The target is a Fis family transcriptional regulator from Burkholderia, possibly a single domain of it. Its binding site is a largely helical surface that mixes hydrophobic patches with polar and charged side chains.

Target sequence: MKRRQLSKAQLLPLPADYQRRMQLRHHLALASLRAAQASPEQLALLLSTIQIAYLLRAPAAGTAREADEALFQRAEQTLERCYARLSEGVPVLLLEHERGDLERIVTDYDARLAALPAHRYADAQAQLHHHVFTGRSPIPARRPLAA

Starting minibinder, 77 residues: DELEDEILESFRALFYIIQFLVWFKNFLDFLSSTSSSEEEEEEIEEEIKKLGEEIERVARRRLRRIAKRAVDRILSA

Folding the sequences together gives this model.
């Protein structure tokens, strides 16, 4: 049975210049969104960012897992609403809690990106590819029981 | 009604198509940053361009259907 063998490059952190470029892109997109000037491409970048951050999150158990999922679910809904408003030509204004959700995810993602081995990032990107190609989010939909 | 729901779903589908294109460009940047082979980079870029073109064709087809349905609704009102 062939097993995947990791090269030395795959065990190293992400290249520093790539990290800096991605961090610039994420923070510029977030700043543009806070200024109601985000483009559709910047909203899409943030959508991918939160979905990759979800795939890279440390596993949690119990109520901590539910809280993590809720954070990412809210952030995804926020970005979808922002896109809908942008498509209608309406100013996109974030509520304080929406801003907080996105900032928390991006900040945690930047820290994780800096510590992550390249192969873990590549694996998460491959997982996201599958979801994006089929038009499905890797973040589970919340389905509260309706009375 | 059913047409409004289809229009909203089509805009969501377009958003995820734009997301796919942006994701692909950033993933190519990642692969180029970790690659030591120029031939490998060219092959990957070519495959991504082919996929991006196909996705763009699908997005344009969906956008044309959305526009046609919206125009047909206006003309029949």
């Amino acid at each position: 049975m062939k097993r995947r063998q990791l090269s030395k490059a795959q065990l190293l952190p992400l290249p520093a210049d790539y990290q800096r470029r991605m961090q610039l892109r994420h923070h510029l997109a977030l700043a543009s969104l806070r200024a109601a000037q985000a483009s559709p491409e910047q909203l899409a970048l943030l959508l991918s960012t939160i979905q990759i951050a979800y795939l890279l999150r440390a596993p949690a158990a119990g109520t901590a897992r539910e809280a993590d999922e809720a954070l990412f679910q809210r952030a995804e809904q926020t970005l979808e609403r922002c896109y809908a408003r942008l498509s209608e030509g309406v100013p996109v204004l974030l509520l304080e809690h929406e801003r907080g959700d996105l900032e928390r995810i991006v900040t945690d993602y930047d820290a994780r990106l800096a510590a992550l081995p390249a192969h873990r990032y590549a694996d998460a990107q491959a997982q996201l590819h599958h979801h994006v190609f089929t038009g499905r989010s890797p973040i589970p939909a919340r389905r509260p029981l309706a009375a | 009604d059913e047409l409004e729901d289809e229009i909203l779903e089509s805009f969501r589908a377009l958003f995820y198509i734009i997301q796919f294109l942006v994701w692909f460009k950033n993933f190519l940047d990642f692969l180029s940053s970790t690659s030591s082979s120029e031939e490998e980079e060219e092959e990957i870029e070519e495959e991504i361009k082919k996929l991006g073109e196909e996705i763009e064709r699908v997005a344009r087809r969906r956008l044309r259907r959305i526009a046609k349905r919206a125009v047909d609704r206006i003309l029949s009102a």

All structures and binding effects described here come from computer prediction, not laboratory measurement.

The binder's first helix lies along the site. At one end, binder R12 pairs with target E80, and at the other, binder D29 pairs with target R21 and R25. Each design mutates the parent, meaning the best binder so far, and replaces it only if it fares better. Mutations are in the first helix unless noted.

## Design 1

Suppose we introduce I18Y, F20L and F27I. What happens to binding?

Result: Predicted binding stays about level. Binder position 18 loses target Y83, position 20 keeps only target V132, and position 27 lets go of target Q125. A new salt bridge from binder K25 to target E41 may offset these losses, but the individual effects cannot be separated.

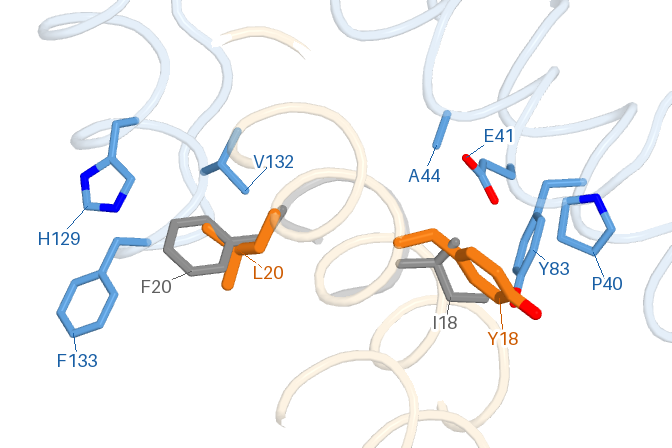
I18Y and F20L, with old side chains in gray, new ones in orange, and target residues including P40, Y83 and V132 in blue. Dashes in these pictures mark polar contacts in a single prediction; the description keeps to bonds found in a majority of the models.

## Design 2

Does Q19N weaken or strengthen binding?

Result: It weakens predicted binding greatly. The parent's Q19 hydrogen-bonds to target S48 and Q51 and rests against L47 and V132. Asparagine offers the same amide with less reach, which may matter in this parent, but the mutant cannot be placed reliably enough to tell.

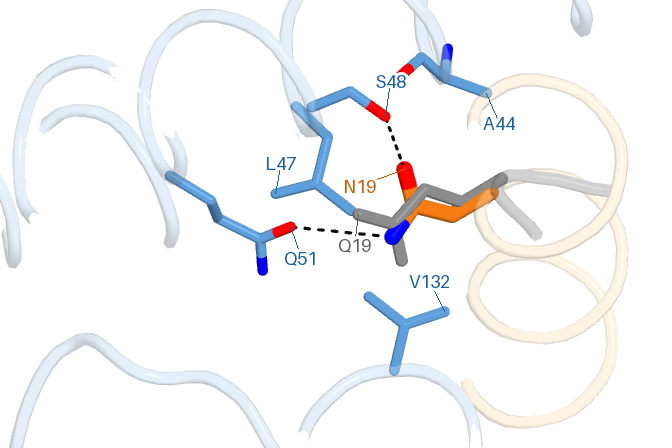
Q19N beside target L47, S48, Q51 and V132.

## Design 3

Is binding worse or better with I18L?

Result: Most likely neither, by prediction. Leucine keeps target P40 and E41 and trades Y83 for A44, apparently an even exchange between hydrophobic side chains of equal size.

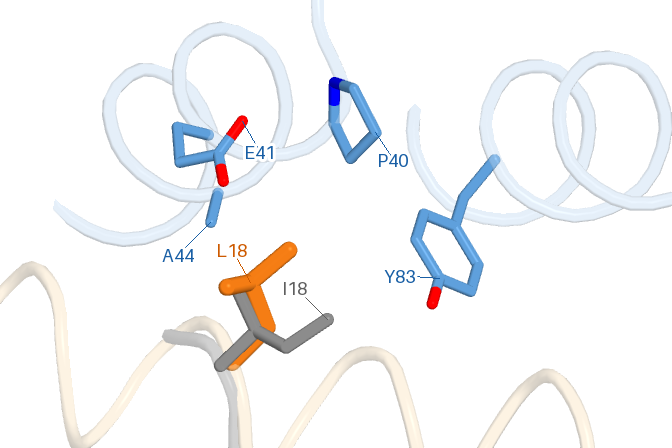
I18L with target P40, E41, A44 and Y83.

## Design 4

What happens to binding if we introduce F30H?

Result: Predicted binding falls sharply. Binder F30 nestles among target L14, Y18, Y121 and A122. The mutant has no dependable pose, suggesting that the smaller, more polar histidine suits this hydrophobic pocket poorly.

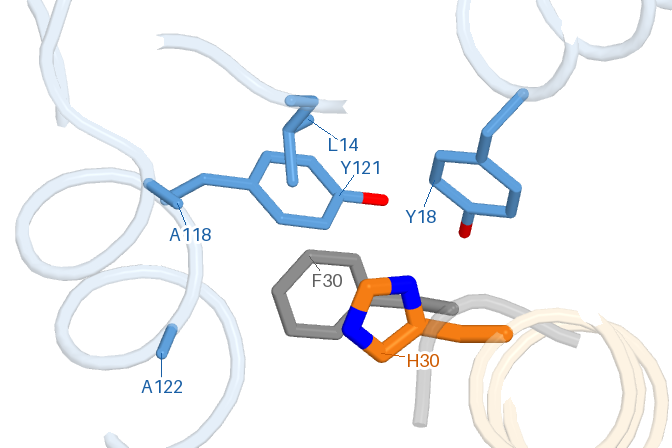
F30H among target L14, Y18, Y121 and A122.

## Design 5

Does F15L weaken or strengthen binding?

Result: Neither; modelled binding is about steady. Leucine retains target A44, L47, E80 and Y83 but no longer reaches L43 or L79. The remaining packing seems sufficient, perhaps helped by binder F11 meeting target A84.

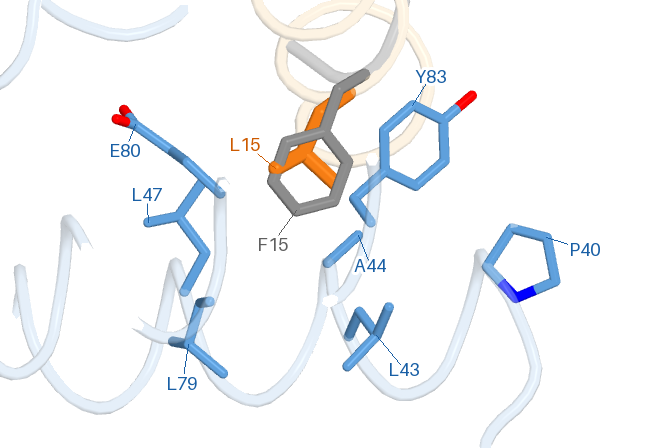
F15L with target L43, L47, L79 and Y83.

## Design 6

Does binding get worse or better with S33D?

Result: Worse, the prediction suggests. Binder S33 lies against target P15 and Y18 and hydrogen-bonds to R21. Aspartate could in principle pair with that arginine, but its placement is uncertain. Putting a charge beside the two rings may cost more than it returns.

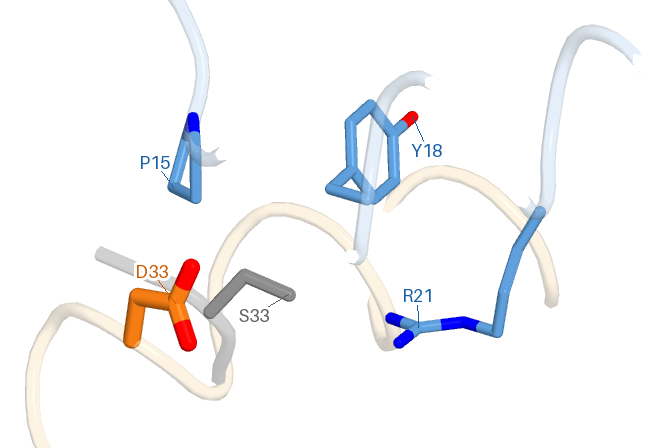
S33D near target P15, Y18 and R21.

## Design 7

Suppose we combine Q19D, W23L and D29M. What happens to binding?

Result: Computed binding hardly moves, but the binder sits differently. Its residue 19 leaves target S48 and Q51 to hydrogen-bond with Y18 and Q125. Residue 23 moves from target Q125, L128 and H129 to A44 and L45, and residue 29 loses its salt bridges. The tie therefore says little about these mutations in the original pose.

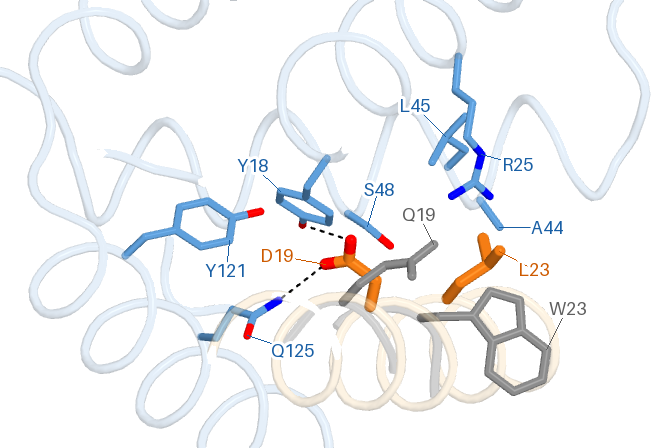
Q19D and W23L, with the old binder laid onto the new pose, near target Y18, A44, L45 and Q125.

## Design 8

Do N26H, F27L and D29L together weaken or strengthen binding?

Result: They weaken predicted binding. In the parent, N26 hydrogen-bonds to target R25, F27 touches target Q125, and D29 pairs with target R21 and R25. Removing the acid beside these arginines is a plausible cause, but no trustworthy pose emerges and no mutation is isolated.

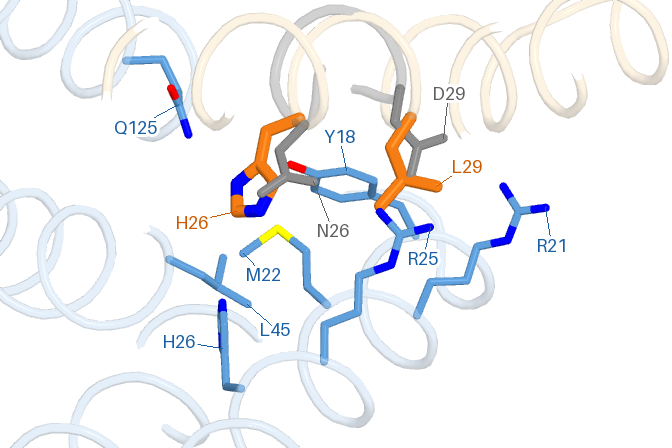
N26H and D29L near target Y18, R21, M22 and R25.

## Design 9

Is the V22L variant a worse or better binder?

Result: Far worse, according to the prediction. Binder V22 fits against target E41 and L45. The longer leucine may crowd this closely packed spot, though the model offers no reliable arrangement to check.

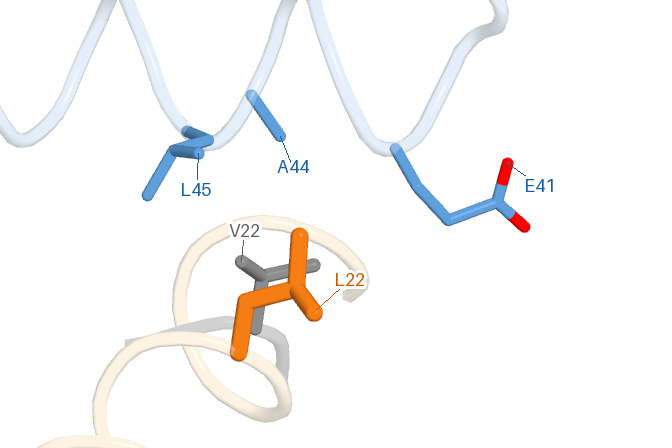
V22L against target E41, A44 and L45.

## Design 10

What happens to binding with F20L alone?

Result: Predicted binding increases, and this design becomes the parent. Phenylalanine touched target H129, V132 and F133, whereas leucine touches only V132. Meanwhile R62, on the binder's second helix, gains a hydrogen bond to the target V132 backbone, so the smaller side chain may let that helix approach. The accompanying mutations in Design 1 may have masked the benefit.

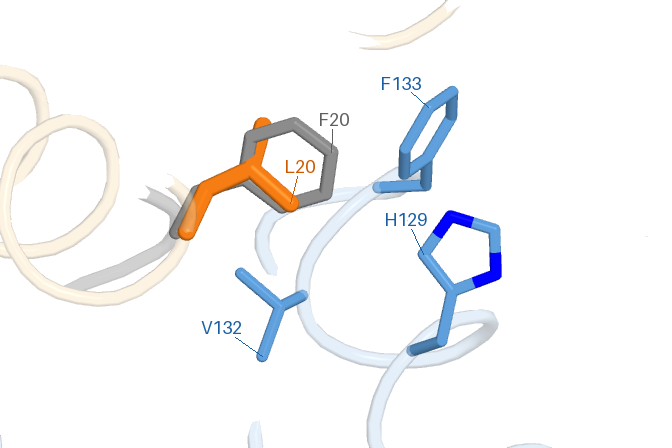
F20L beside target H129, V132 and F133.

## Design 11

Do L14Y, Y16P and L20F weaken or strengthen binding?

Result: They weaken modelled binding severely, leaving the pose unresolved. In the parent, L14 only grazes target Y83, while Y16 contacts target L47 and hydrogen-bonds to E80. Proline removes that side chain and tends to break helices, making it a suspect, but L20F also undoes the previous gain.

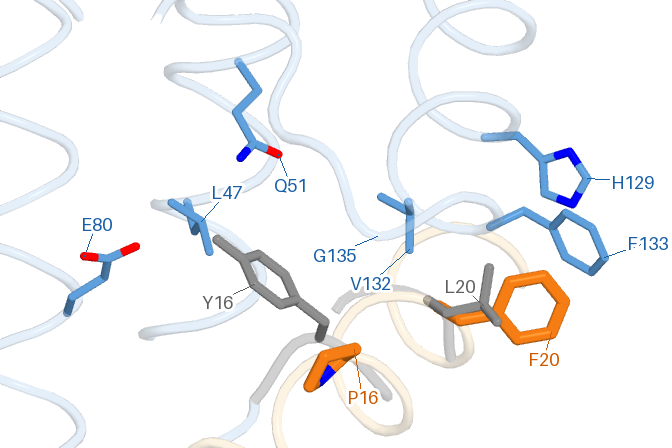
Y16P and L20F with target L47, E80, V132 and F133.

## Design 12

With L20 in the parent, does I18L make binding worse or better?

Result: Better, by prediction, and I18L is carried forward. Leucine keeps target P40, E41 and A44 and releases Y83. Binder F11 now meets target Y83 and A84, and binder R12 settles against target E80. This neighbouring packing may explain the gain. The same mutation was neutral in Design 3, so its value appears to depend on the parent.

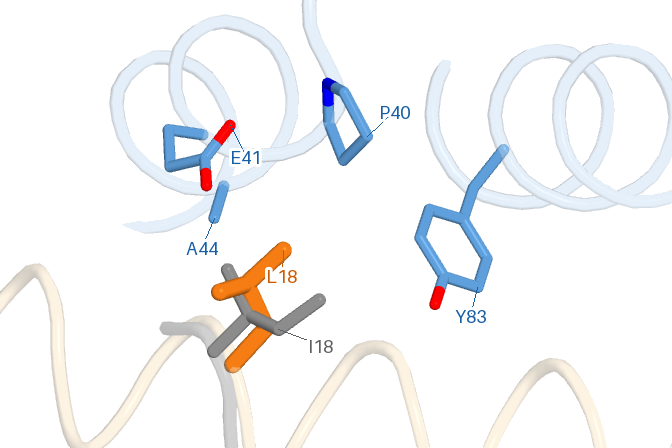
I18L among target P40, E41, A44 and Y83.

## Design 13

Suppose we introduce F30I. What happens to binding?

Result: Expected binding drops steeply, with no well-defined pose. The parent's F30 contacts target L14, Y18 and Y121. Since both isoleucine and histidine fare badly, this pocket probably needs a ring that is both large and nonpolar.

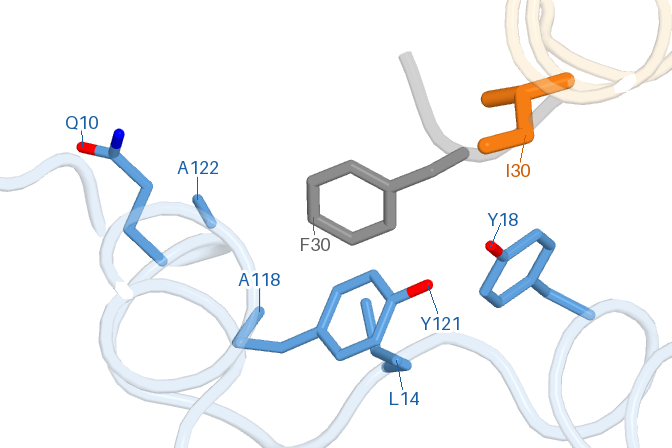
F30I with target L14, Y18 and Y121.

## Design 14

Does Q19N weaken or strengthen binding in the current parent?

Result: Neither; predicted binding roughly holds. Asparagine keeps the hydrogen bonds to target S48 and Q51 but loses V132, and binder N26 loses its bond to target R25. The shorter amide can evidently reach here. The contacts do not explain the contrast with Design 2.

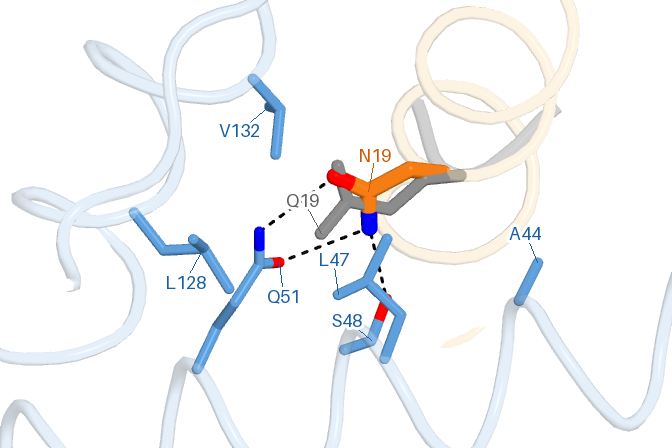
Q19N near target L47, S48, Q51 and V132.

## Design 15

Does binding get worse or better with L14K?

Result: Worse, in the model. Binder L14 leans on target Y83, which lysine scarcely brushes. Losing this hydrophobic contact seems to outweigh a new one between binder Y16 and target S137.

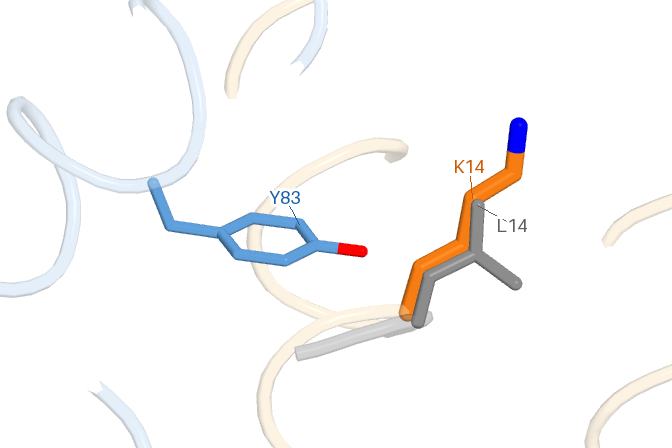
L14K beside target Y83.

## Design 16

What happens to binding if we introduce W23Y, N26D and I55V?

Result: Predicted binding increases, and all three mutations pass into the parent. Binder Y23 keeps target L128 and H129, adds V132 and F133, and hydrogen-bonds to H129 where tryptophan bonded to Q125. Binder D26 turns a hydrogen bond with target R25 into a salt bridge, and binder K25 pairs with target E41. On the second helix, V55 touches target F133 as isoleucine did. Broader packing and charge pairing could both help, but no mutation can be credited alone.

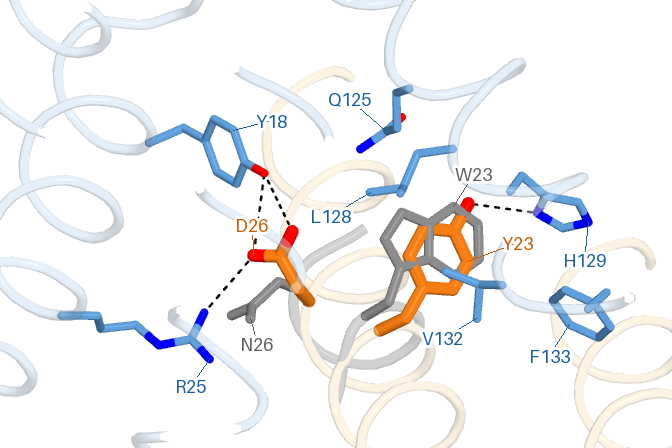
W23Y and N26D with target R25, Q125, H129, V132 and F133.

## Design 17

Do F11L, Q19N and F27V weaken or strengthen binding?

Result: Neither; computed binding is much the same. Binder residue 11 loses target Y83 and E88, residue 19 loses target V132 and its bond to S48, and residue 27 hardly reaches target Q125. Binder Y23 may compensate by contacting Q125 and hydrogen-bonding to its backbone.

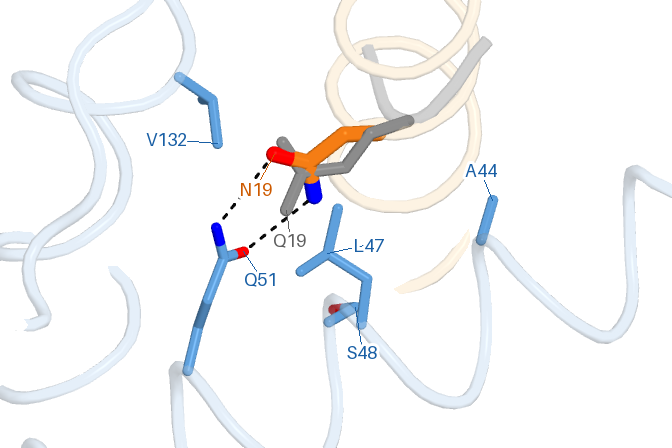
Q19N with target L47, S48, Q51 and V132.

## Design 18

Is binding worse or better with F11L alone?

Result: Most likely neither, as predicted binding changes little. Phenylalanine spans target Y83, A84, S87 and E88, while leucine keeps A84 and E88. The aromatic ring seems dispensable at this end of the interface.

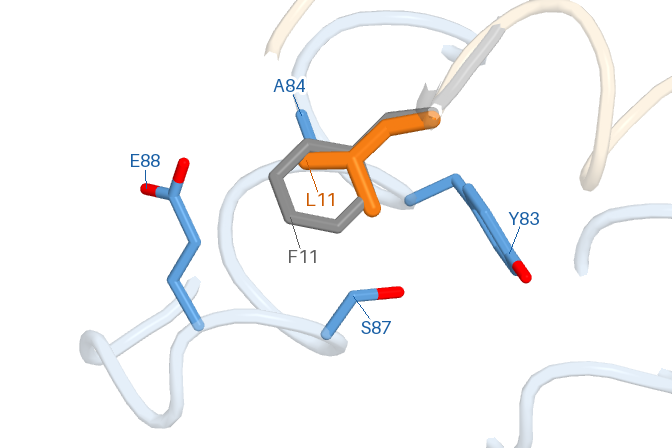
F11L beside target Y83, A84, S87 and E88.

## What this target wants

The best binder is Design 16, which carries I18L, F20L, W23Y, N26D and I55V. It is predicted to bind far better than the starting design, with a confidently modelled interface.

Final sequence: DELEDEILESFRALFYILQLLVYFKDFLDFLSSTSSSEEEEEEIEEEIKKLGEEVERVARRRLRRIAKRAVDRILSA

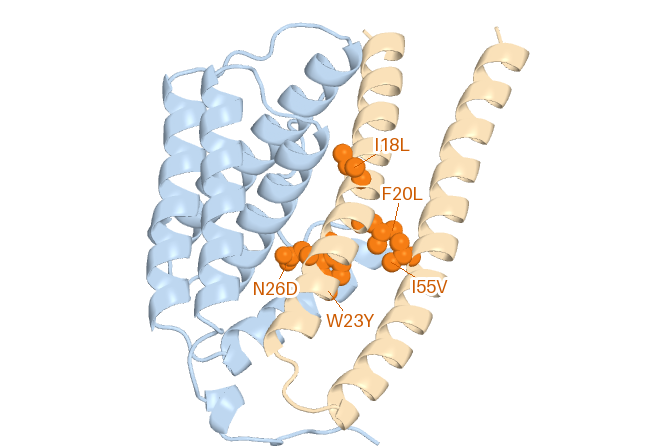
The final complex, with the target in pale blue, the binder in pale orange, and side chains that differ from the start as orange spheres.

The predictions favor an unbroken helix with closely fitted hydrophobic side chains. The clearest preferences are phenylalanine at binder position 30, against target Y18 and Y121, and a compact valine at 22, against target E41, A44 and L45. Leucine suits binder positions 14, 18 and 20, while 11 and 15 accept either phenylalanine or leucine. Binder L20, Y23 and the second helix together cover target V132 and F133.

The favored polar pattern places an amide at binder position 19 facing target S48 and Q51, with glutamine more dependable than asparagine, and serine at 33 near target R21. Charges are complementary in the best design: binder D26 and D29 meet target R25 and R21, and binder R12 and K25 meet target E80 and E41. Support for Y23, D26 and V55 comes only as a group.

The predictions disfavor histidine or isoleucine at binder position 30, leucine at 22, lysine at 14 and aspartate at 33. Proline at 16 and loss of the acid at 29 also look risky, though both appear only in combinations. A mutation that is neutral or harmful in one parent can behave differently in another, so it is worth reassessing after the interface changes.